# A nanobody against a CopY family transcriptional regulator

The target is a CopY family transcriptional regulator from Actinomycetes, or possibly one domain of it. The binder is a 121-residue nanobody, numbered sequentially along its chain rather than by an antibody scheme.

Target sequence: MRRLGELEAEIMDRLWRWKRPATVREIVDDINKERPLAYTTVMTVANILYNKGWLLREKQGRAWAYSPVRTREQYAAALMEDALGASEDHPAAFAHFVEQMSPEEVSALRQALRKAGLKDHF

Starting nanobody: QGQLVESGGGLVQPGGSLRLSCADAGDSISRSLVAWYRQAPGKERELVARILEDGTLIYADFVKGRFTISRDNAKSTLYLQMNSLKPEDTAMYYCARHDFYRGVGGPTTYWGQGTRVTVSA

Here is the predicted structure of the unmutated complex.
Amino acid sequence: MRRLGELEAEIMDRLWRWKRPATVREIVDDINKERPLAYTTVMTVANILYNKGWLLREKQGRAWAYSPVRTREQYAAALMEDALGASEDHPAAFAHFVEQMSPEEVSALRQALRKAGLKDHF
Amino acid sequence: QGQLVESGGGLVQPGGSLRLSCADAGDSISRSLVAWYRQAPGKERELVARILEDGTLIYADFVKGRFTISRDNAKSTLYLQMNSLKPEDTAMYYCARHDFYRGVGGPTTYWGQGTRVTVSA
Repeated sequence: MRRLGELEAEIMDRLWRWKRPATVREIVDDINKERPLAYTTVMTVANILYNKGWLLREKQGRAWAYSPVRTREQYAAALMEDALGASEDHPAAFAHFVEQMSPEEVSALRQALRKAGLKDHF
Repeated sequence: QGQLVESGGGLVQPGGSLRLSCADAGDSISRSLVAWYRQAPGKERELVARILEDGTLIYADFVKGRFTISRDNAKSTLYLQMNSLKPEDTAMYYCARHDFYRGVGGPTTYWGQGTRVTVSA
């Protein structure tokens, strides 16, 4: 998965914060508080996110209401997976990645690995 | 593919409460993106509530704090606690599981058979 474009991120960020279905109009009106953007532009990008499987939608009168189906963390994981796919030497890529981590991040990674590796031994 | 089986619907007076249950005999509810939907006669199916993989809860605006979605991973069961029920809540209520597969498009959705909720004076 490629990094979300600027507008894709602006849409997803709102839907993740609002935690409710929202129409394109609601999204457009909120973005326009910060910068002008056409309704049709937001509609097109919301539909792209739906087709990529980040949103589901339901009819609300004549409009679609969108809601998230994947978390912000699932997006981050998808980006990590895509970036790893660019590497021909996964051990080396992991080594470089870990070298840049804070002690807190290393602790979180160790816990995640323990859960994945110990799932049959809990 | 597993089957989702809803229960707990019925006839209730306005202001009453019901607890809907959804069991997944074939798959673990804890591994899936799960939701409750409803469909009133002559209307489109609409989202009531959804649980994301990280436990994030999504509620439709019409819920307004009256309903609570939850799951019990040990029992592989999804719940919808419905309080302060109103006549407009009358609908068939469906449990849904959303699975992601390789390829283009959104997730595949598997539906239960539905359980009827009737709220009448």

The site combines strand residues L56, E58, S67 and P68 with loops around K19, G53 and V69 and a helix bearing E73 and Q74. Target L56, P68 and V69 offer nonpolar surface amid charged and polar neighbours.

All structures and binding effects here are computed, not measured. Each candidate is compared with its parent, the best design up to that point.

## 1. L52P+L57E+V104A

In the binder's CDR2, L52 rests against target V69 and T71, while L57 grazes target K19. V104, in CDR3, has no lasting contact. Relative to the parent, L52P+L57E+V104A is predicted to strongly disfavor complex formation.

No reliable binding pose emerges. Proline may distort CDR2 while removing leucine's packing, but its effect cannot be separated from the other mutations.

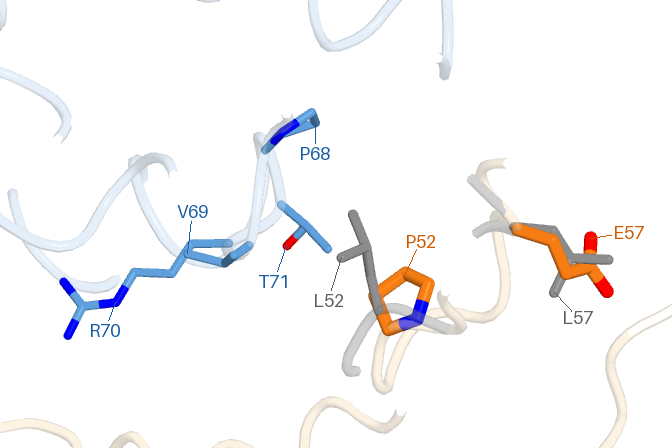
L52P and L57E overlaid on the parent's pose near target P68, V69, R70 and T71, with old side chains gray, new ones orange and target residues blue. The close-ups each come from a single predicted structure, whose polar contacts are dashed; the text goes by what most predictions agree on, which may be fewer bonds.

## 2. S28T+E53T+F100P

Binder E53 hydrogen-bonds to target Q74, and binder F100 lies against target G53, V69 and R70. S28, in CDR1, has no steady partner. Taken together, S28T+E53T+F100P appears highly unfavorable for modelled binding.

The nanobody cannot be placed with confidence. Losing the aromatic ring and constraining CDR3 with proline could both contribute, as could shortening residue 53.

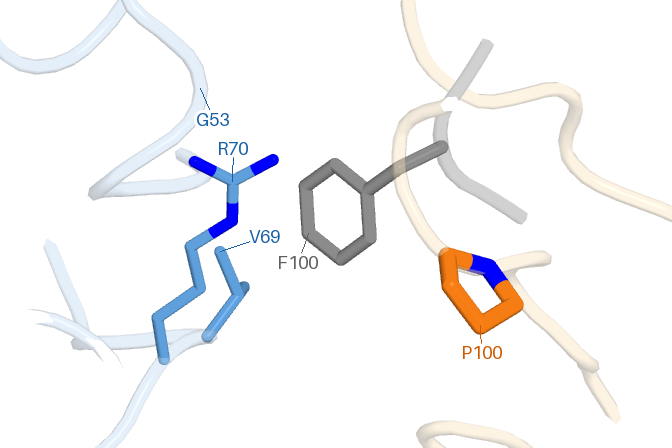
F100P overlaid on the parent's pose beside target G53, V69 and R70.

## 3. H98F

H98, in the binder's CDR3, sits against target L56. The H98F variant has far lower predicted affinity than the parent.

Its position on the target is uncertain. Although phenylalanine seems a natural partner for leucine, histidine's smaller size or polar ring nitrogens may matter to the shape of CDR3.

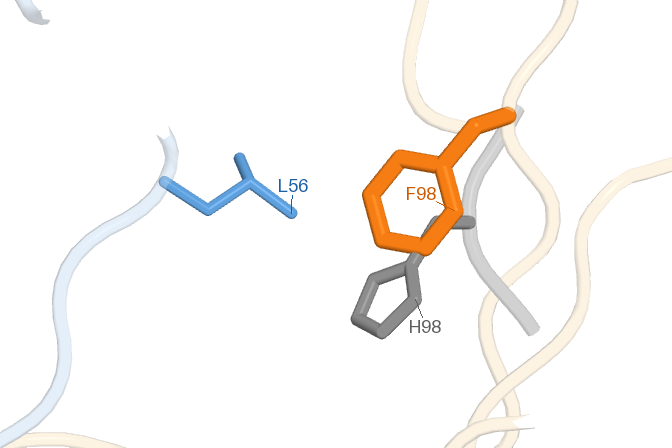
H98F beside target L56.

## 4. E53R+F100L+Y101P

These mutations reverse the charge facing target Q74, replace the ring covering target G53, V69 and R70, and alter binder Y101, which lacks a persistent contact. With E53R+F100L+Y101P in place, the binder is expected to fall far short of the parent.

No dependable pose is available to explain why. Arginine might be repelled by target R70, or proline might bend CDR3 unfavorably.

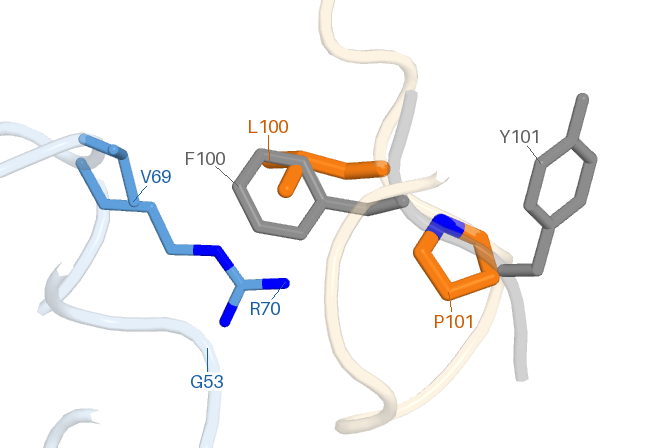
F100L and Y101P superimposed on the parent's pose near target G53, V69 and R70.

## 5. L33F

L33, in the binder's CDR1, meets target V69. Relative to the parent, L33F is computed to make complex formation much less favorable.

The candidate finds no convincing fit. Both side chains are hydrophobic, so shape is the likely difficulty: a rigid ring may need more room than this position offers.

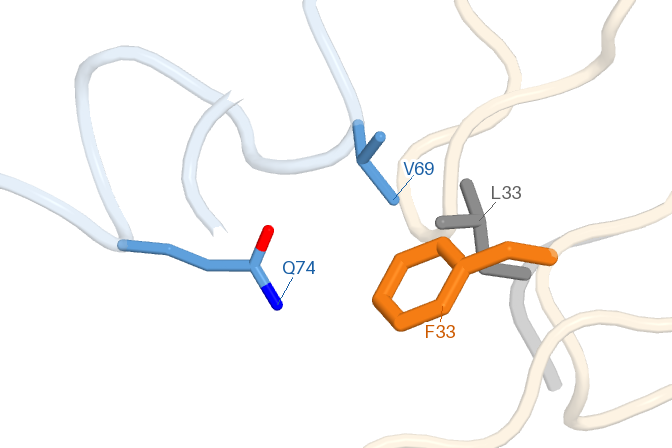
L33F with target V69 and Q74.

## 6. L33I+R50N+Y59E

Binder L33 touches target V69. Binder R50 lies along target L56 and V69 and hydrogen-bonds to S67 and the P68 backbone, while binder Y59 shares a backbone hydrogen bond with target K19. As a set, L33I+R50N+Y59E is predicted to weaken binding severely.

The complex is poorly defined. Asparagine probably cannot reach arginine's partners, although the accompanying mutations may also do harm.

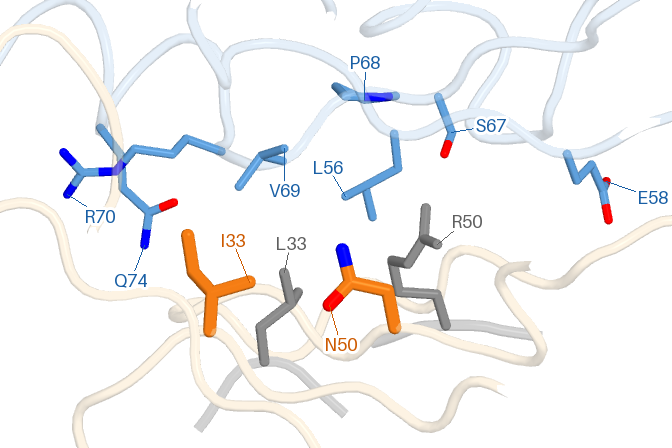
R50N and L33I with target residues including L56, S67, P68 and V69.

## 7. L52F

Binder L52 contacts target V69 and T71. For the L52F variant, predicted affinity is higher than the parent's.

Phenylalanine keeps those contacts and adds target R70, suggesting that a broad ring covers this loop better. The pose also shifts. Binder L33 gains target L56, binder L47 gains target P21, and binder E44 moves from target K59 to Q60. Binder R50 loses its contact with target L56 and its hydrogen bond to S67. The benefit may therefore reflect the whole rearrangement. L52F is carried forward.

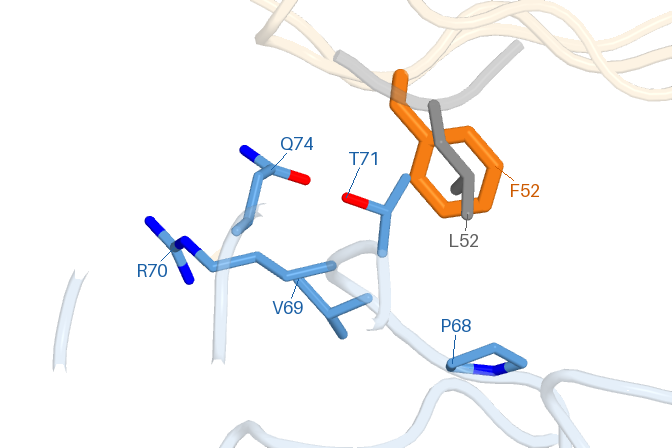
L52F beside target P68, V69, R70, T71 and Q74.

## 8. E53D+I58Q+P107W

In the new parent, binder E53 forms a salt bridge with target R70, binder I58 touches target K19, and P107 of CDR3 nestles against target Y50, L55 and L56. With E53D+I58Q+P107W, the binder is predicted to underperform the parent by a wide margin.

No trustworthy arrangement is found. Tryptophan may be too bulky, aspartate too short for the salt bridge, or glutamine too polar to replace isoleucine's packing.

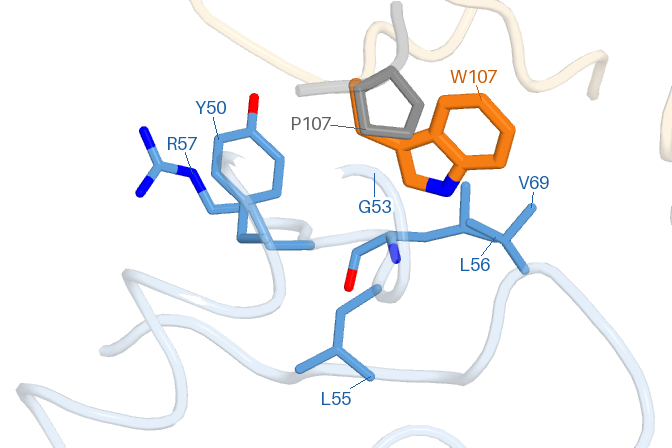
P107W overlaid on the parent's pose near target Y50, G53, L55 and L56.

## 9. F52L+F100L+V104L

Binder F52 spans target V69, R70 and T71. In CDR3, F100 now only brushes target G53, and V104 has no regular partner. Relative to the parent, F52L+F100L+V104L is expected to greatly disfavor complex formation.

Binder L52 loses target R70, while binder L100 reaches target V69 and R70 and binder L104 meets target R2 and D82. The pose shifts, undoing the gains at binder L33 and L47. Reversing L52F plausibly contributes to the loss, though it is not isolated here. New contacts do not guarantee a better design.

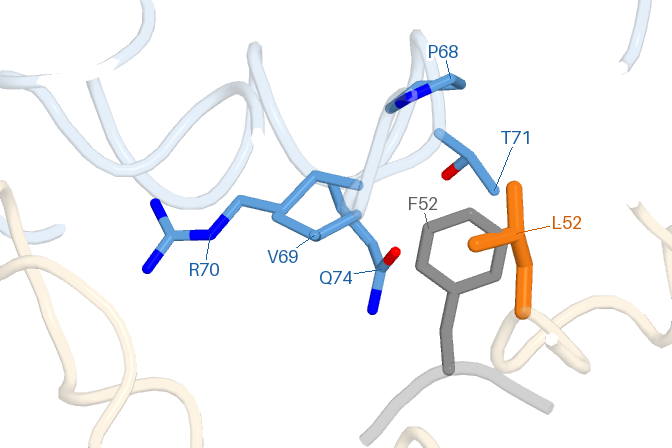
F52L beside target P68, V69, R70, T71 and Q74.

## 10. P107L

Binder P107 lies against target Y50, L55 and L56. Taken on its own, P107L appears to reduce modelled binding sharply.

There is no reliable pose to inspect. Leucine may project too far for this space or change the course of CDR3, so hydrophobicity alone seems insufficient.

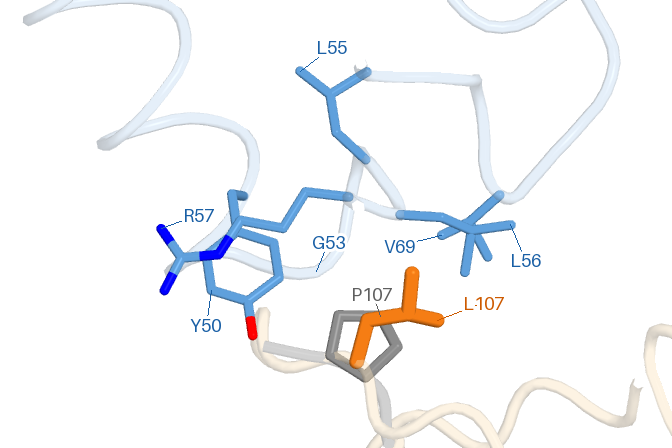
P107L superimposed on the parent's pose near target Y50, L55 and L56.

## 11. Y101P

Binder Y101 makes no sustained contact with the target. The Y101P variant's computed affinity is far below the parent's.

Its placement is unresolved, and the parent's contacts do not explain the loss. Proline restricts backbone geometry and removes an amide hydrogen, either of which could disturb CDR3. The same effect may have contributed in candidate 4.

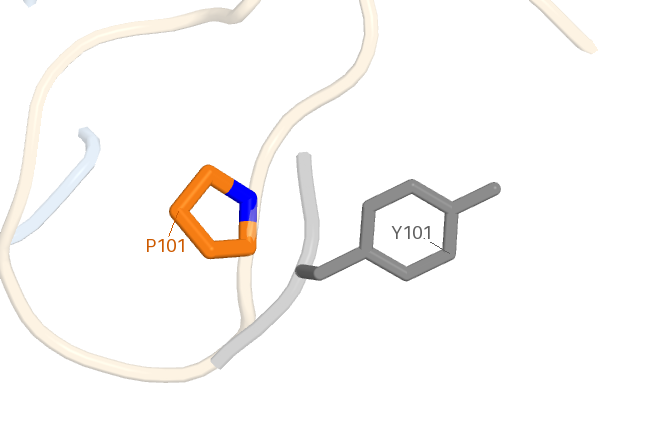
Y101P overlaid on the parent's pose, with no target residue near enough to be drawn.

## 12. D54V+H98Y+P107G

Binder D54 hydrogen-bonds to target T71 and touches Q74. Binder H98 and P107 both meet target L56, the proline also reaching Y50 and L55. With D54V+H98Y+P107G in place, predicted binding falls far behind the parent's.

No clear binding mode results. Valine cannot make aspartate's hydrogen bond, glycine offers little packing surface, and tyrosine may repeat the difficulty of H98F. Their separate costs are unknown.

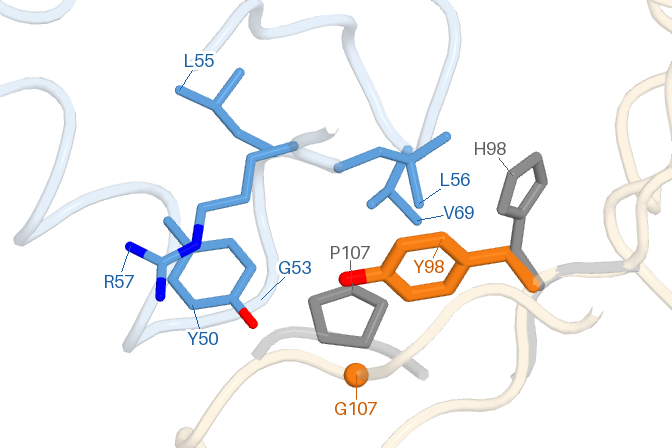
P107G and H98Y laid onto the parent's pose near target Y50, L55, L56 and V69.

## 13. E53W+H98I+F100T

Binder E53 pairs with the positive charge of target R70. In CDR3, H98 contacts target L56 and F100 skims target G53. Relative to the parent, E53W+H98I+F100T is predicted to be highly unfavorable for complex formation.

The binding geometry remains uncertain. Tryptophan cannot preserve the salt bridge, and the CDR3 mutations may reshape that loop.

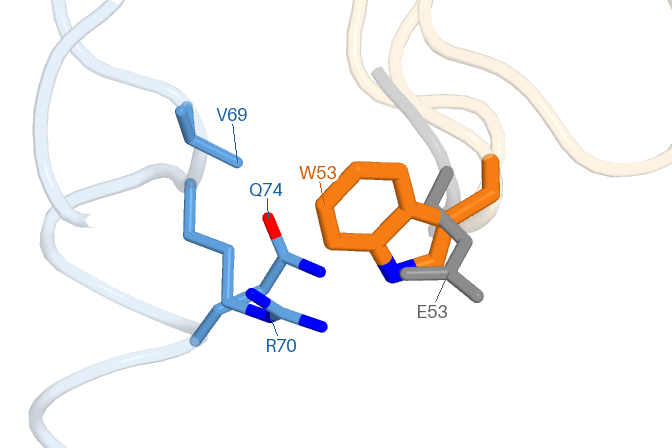
E53W overlaid on the parent's pose beside target V69, R70 and Q74.

## 14. F100L+V104G+P107V

Within the binder's CDR3, F100 grazes target G53, V104 lacks a steady partner, and P107 rests on target Y50, L55 and L56. Taken together, F100L+V104G+P107V is predicted to favor binding.

Binder L100 packs against target V69 and R70, binder V107 against target G53 and L56, and binder G104 lightly touches target K52, G53 and R70. As the pose shifts, binder R50 regains hydrogen bonds to target S67 and the P68 backbone, and binder E44 returns to target K59. Binder L33 loses target L56, and binder D54 its hydrogen bond to target T71.

Compact nonpolar side chains and a flexible glycine may let CDR3 settle more closely. No single mutation earns the credit, and F100L also occurs in the much poorer candidates 4 and 9. All three are carried forward with L52F.

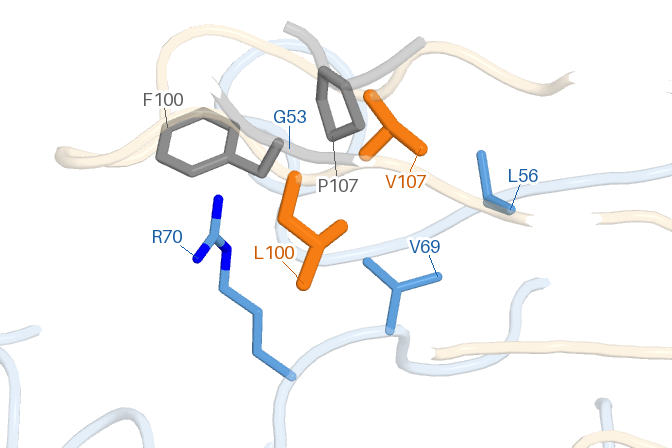
P107V and F100L near target G53, L56, V69 and R70, with the previous binder laid onto the new pose.

## 15. R50S+L57K+Y101F

Binder R50 hydrogen-bonds to target S67 and the P68 backbone, binder L57 brushes target K19, and binder Y101 now makes a backbone hydrogen bond to target R70. With R50S+L57K+Y101F, the binder is expected to perform much worse than the parent.

Binder S50 holds no steady contact, K57 still just grazes target K19, and F101 only skims target R70. Hydrogen bonds from binder Y37, E53 and Y59 to target E58, Q74 and K19, respectively, also disappear. Losing arginine's reach is a plausible cause, consistent with candidate 6, though neither isolates it. The parent is retained.

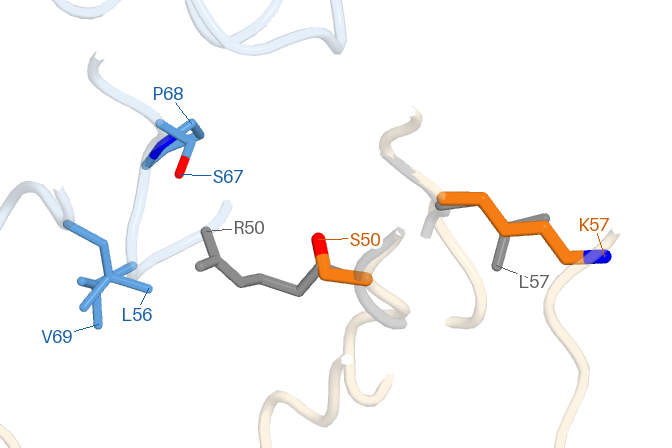
R50S and L57K with target L56, S67, P68 and V69.

## What this target wants from a binder

The best design is candidate 14, carrying L52F+F100L+V104G+P107V. It is predicted to bind far better than the starting nanobody, with moderate confidence in its interface.

Final sequence: QGQLVESGGGLVQPGGSLRLSCADAGDSISRSLVAWYRQAPGKERELVARIFEDGTLIYADFVKGRFTISRDNAKSTLYLQMNSLKPEDTAMYYCARHDLYRGGGGVTTYWGQGTRVTVSA

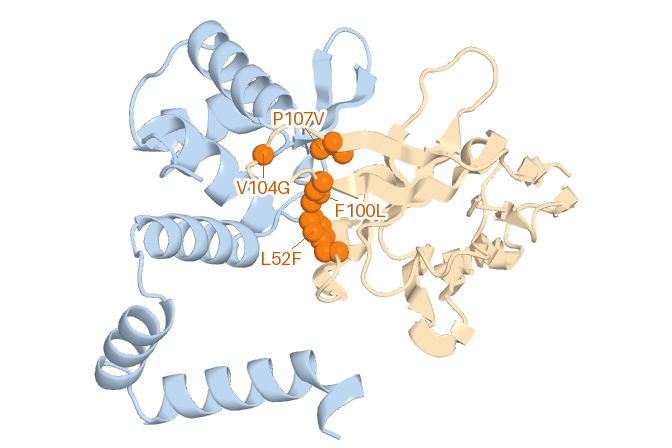
The final complex, with the target pale blue, the binder pale orange and side chains that differ from the start as orange spheres.

The predictions favor closely fitted nonpolar coverage of target L56 and the stretch from P68 to T71. Phenylalanine at binder position 52 has the clearest support. Binder L100, G104 and V107 are favored as a group, alongside the original L33 and H98.

Around this patch, the favored design keeps long, polar R50 bonded to target S67 and the P68 backbone. Binder Y37 and E53 hydrogen-bond to target E58 and Q74, and the backbones of binder Y59 and Y101 to target K19 and R70. Binder D61 and R102 form salt bridges with target R20 and E81.

The predictions argue directly against phenylalanine at binder positions 33 and 98, leucine at 107 and proline at 101. From combined mutations only, they also caution against shortening R50 or replacing E53. Added bulk appears useful only where the surface can accommodate it, and even a loop residue without target contacts may be needed to position its neighbours.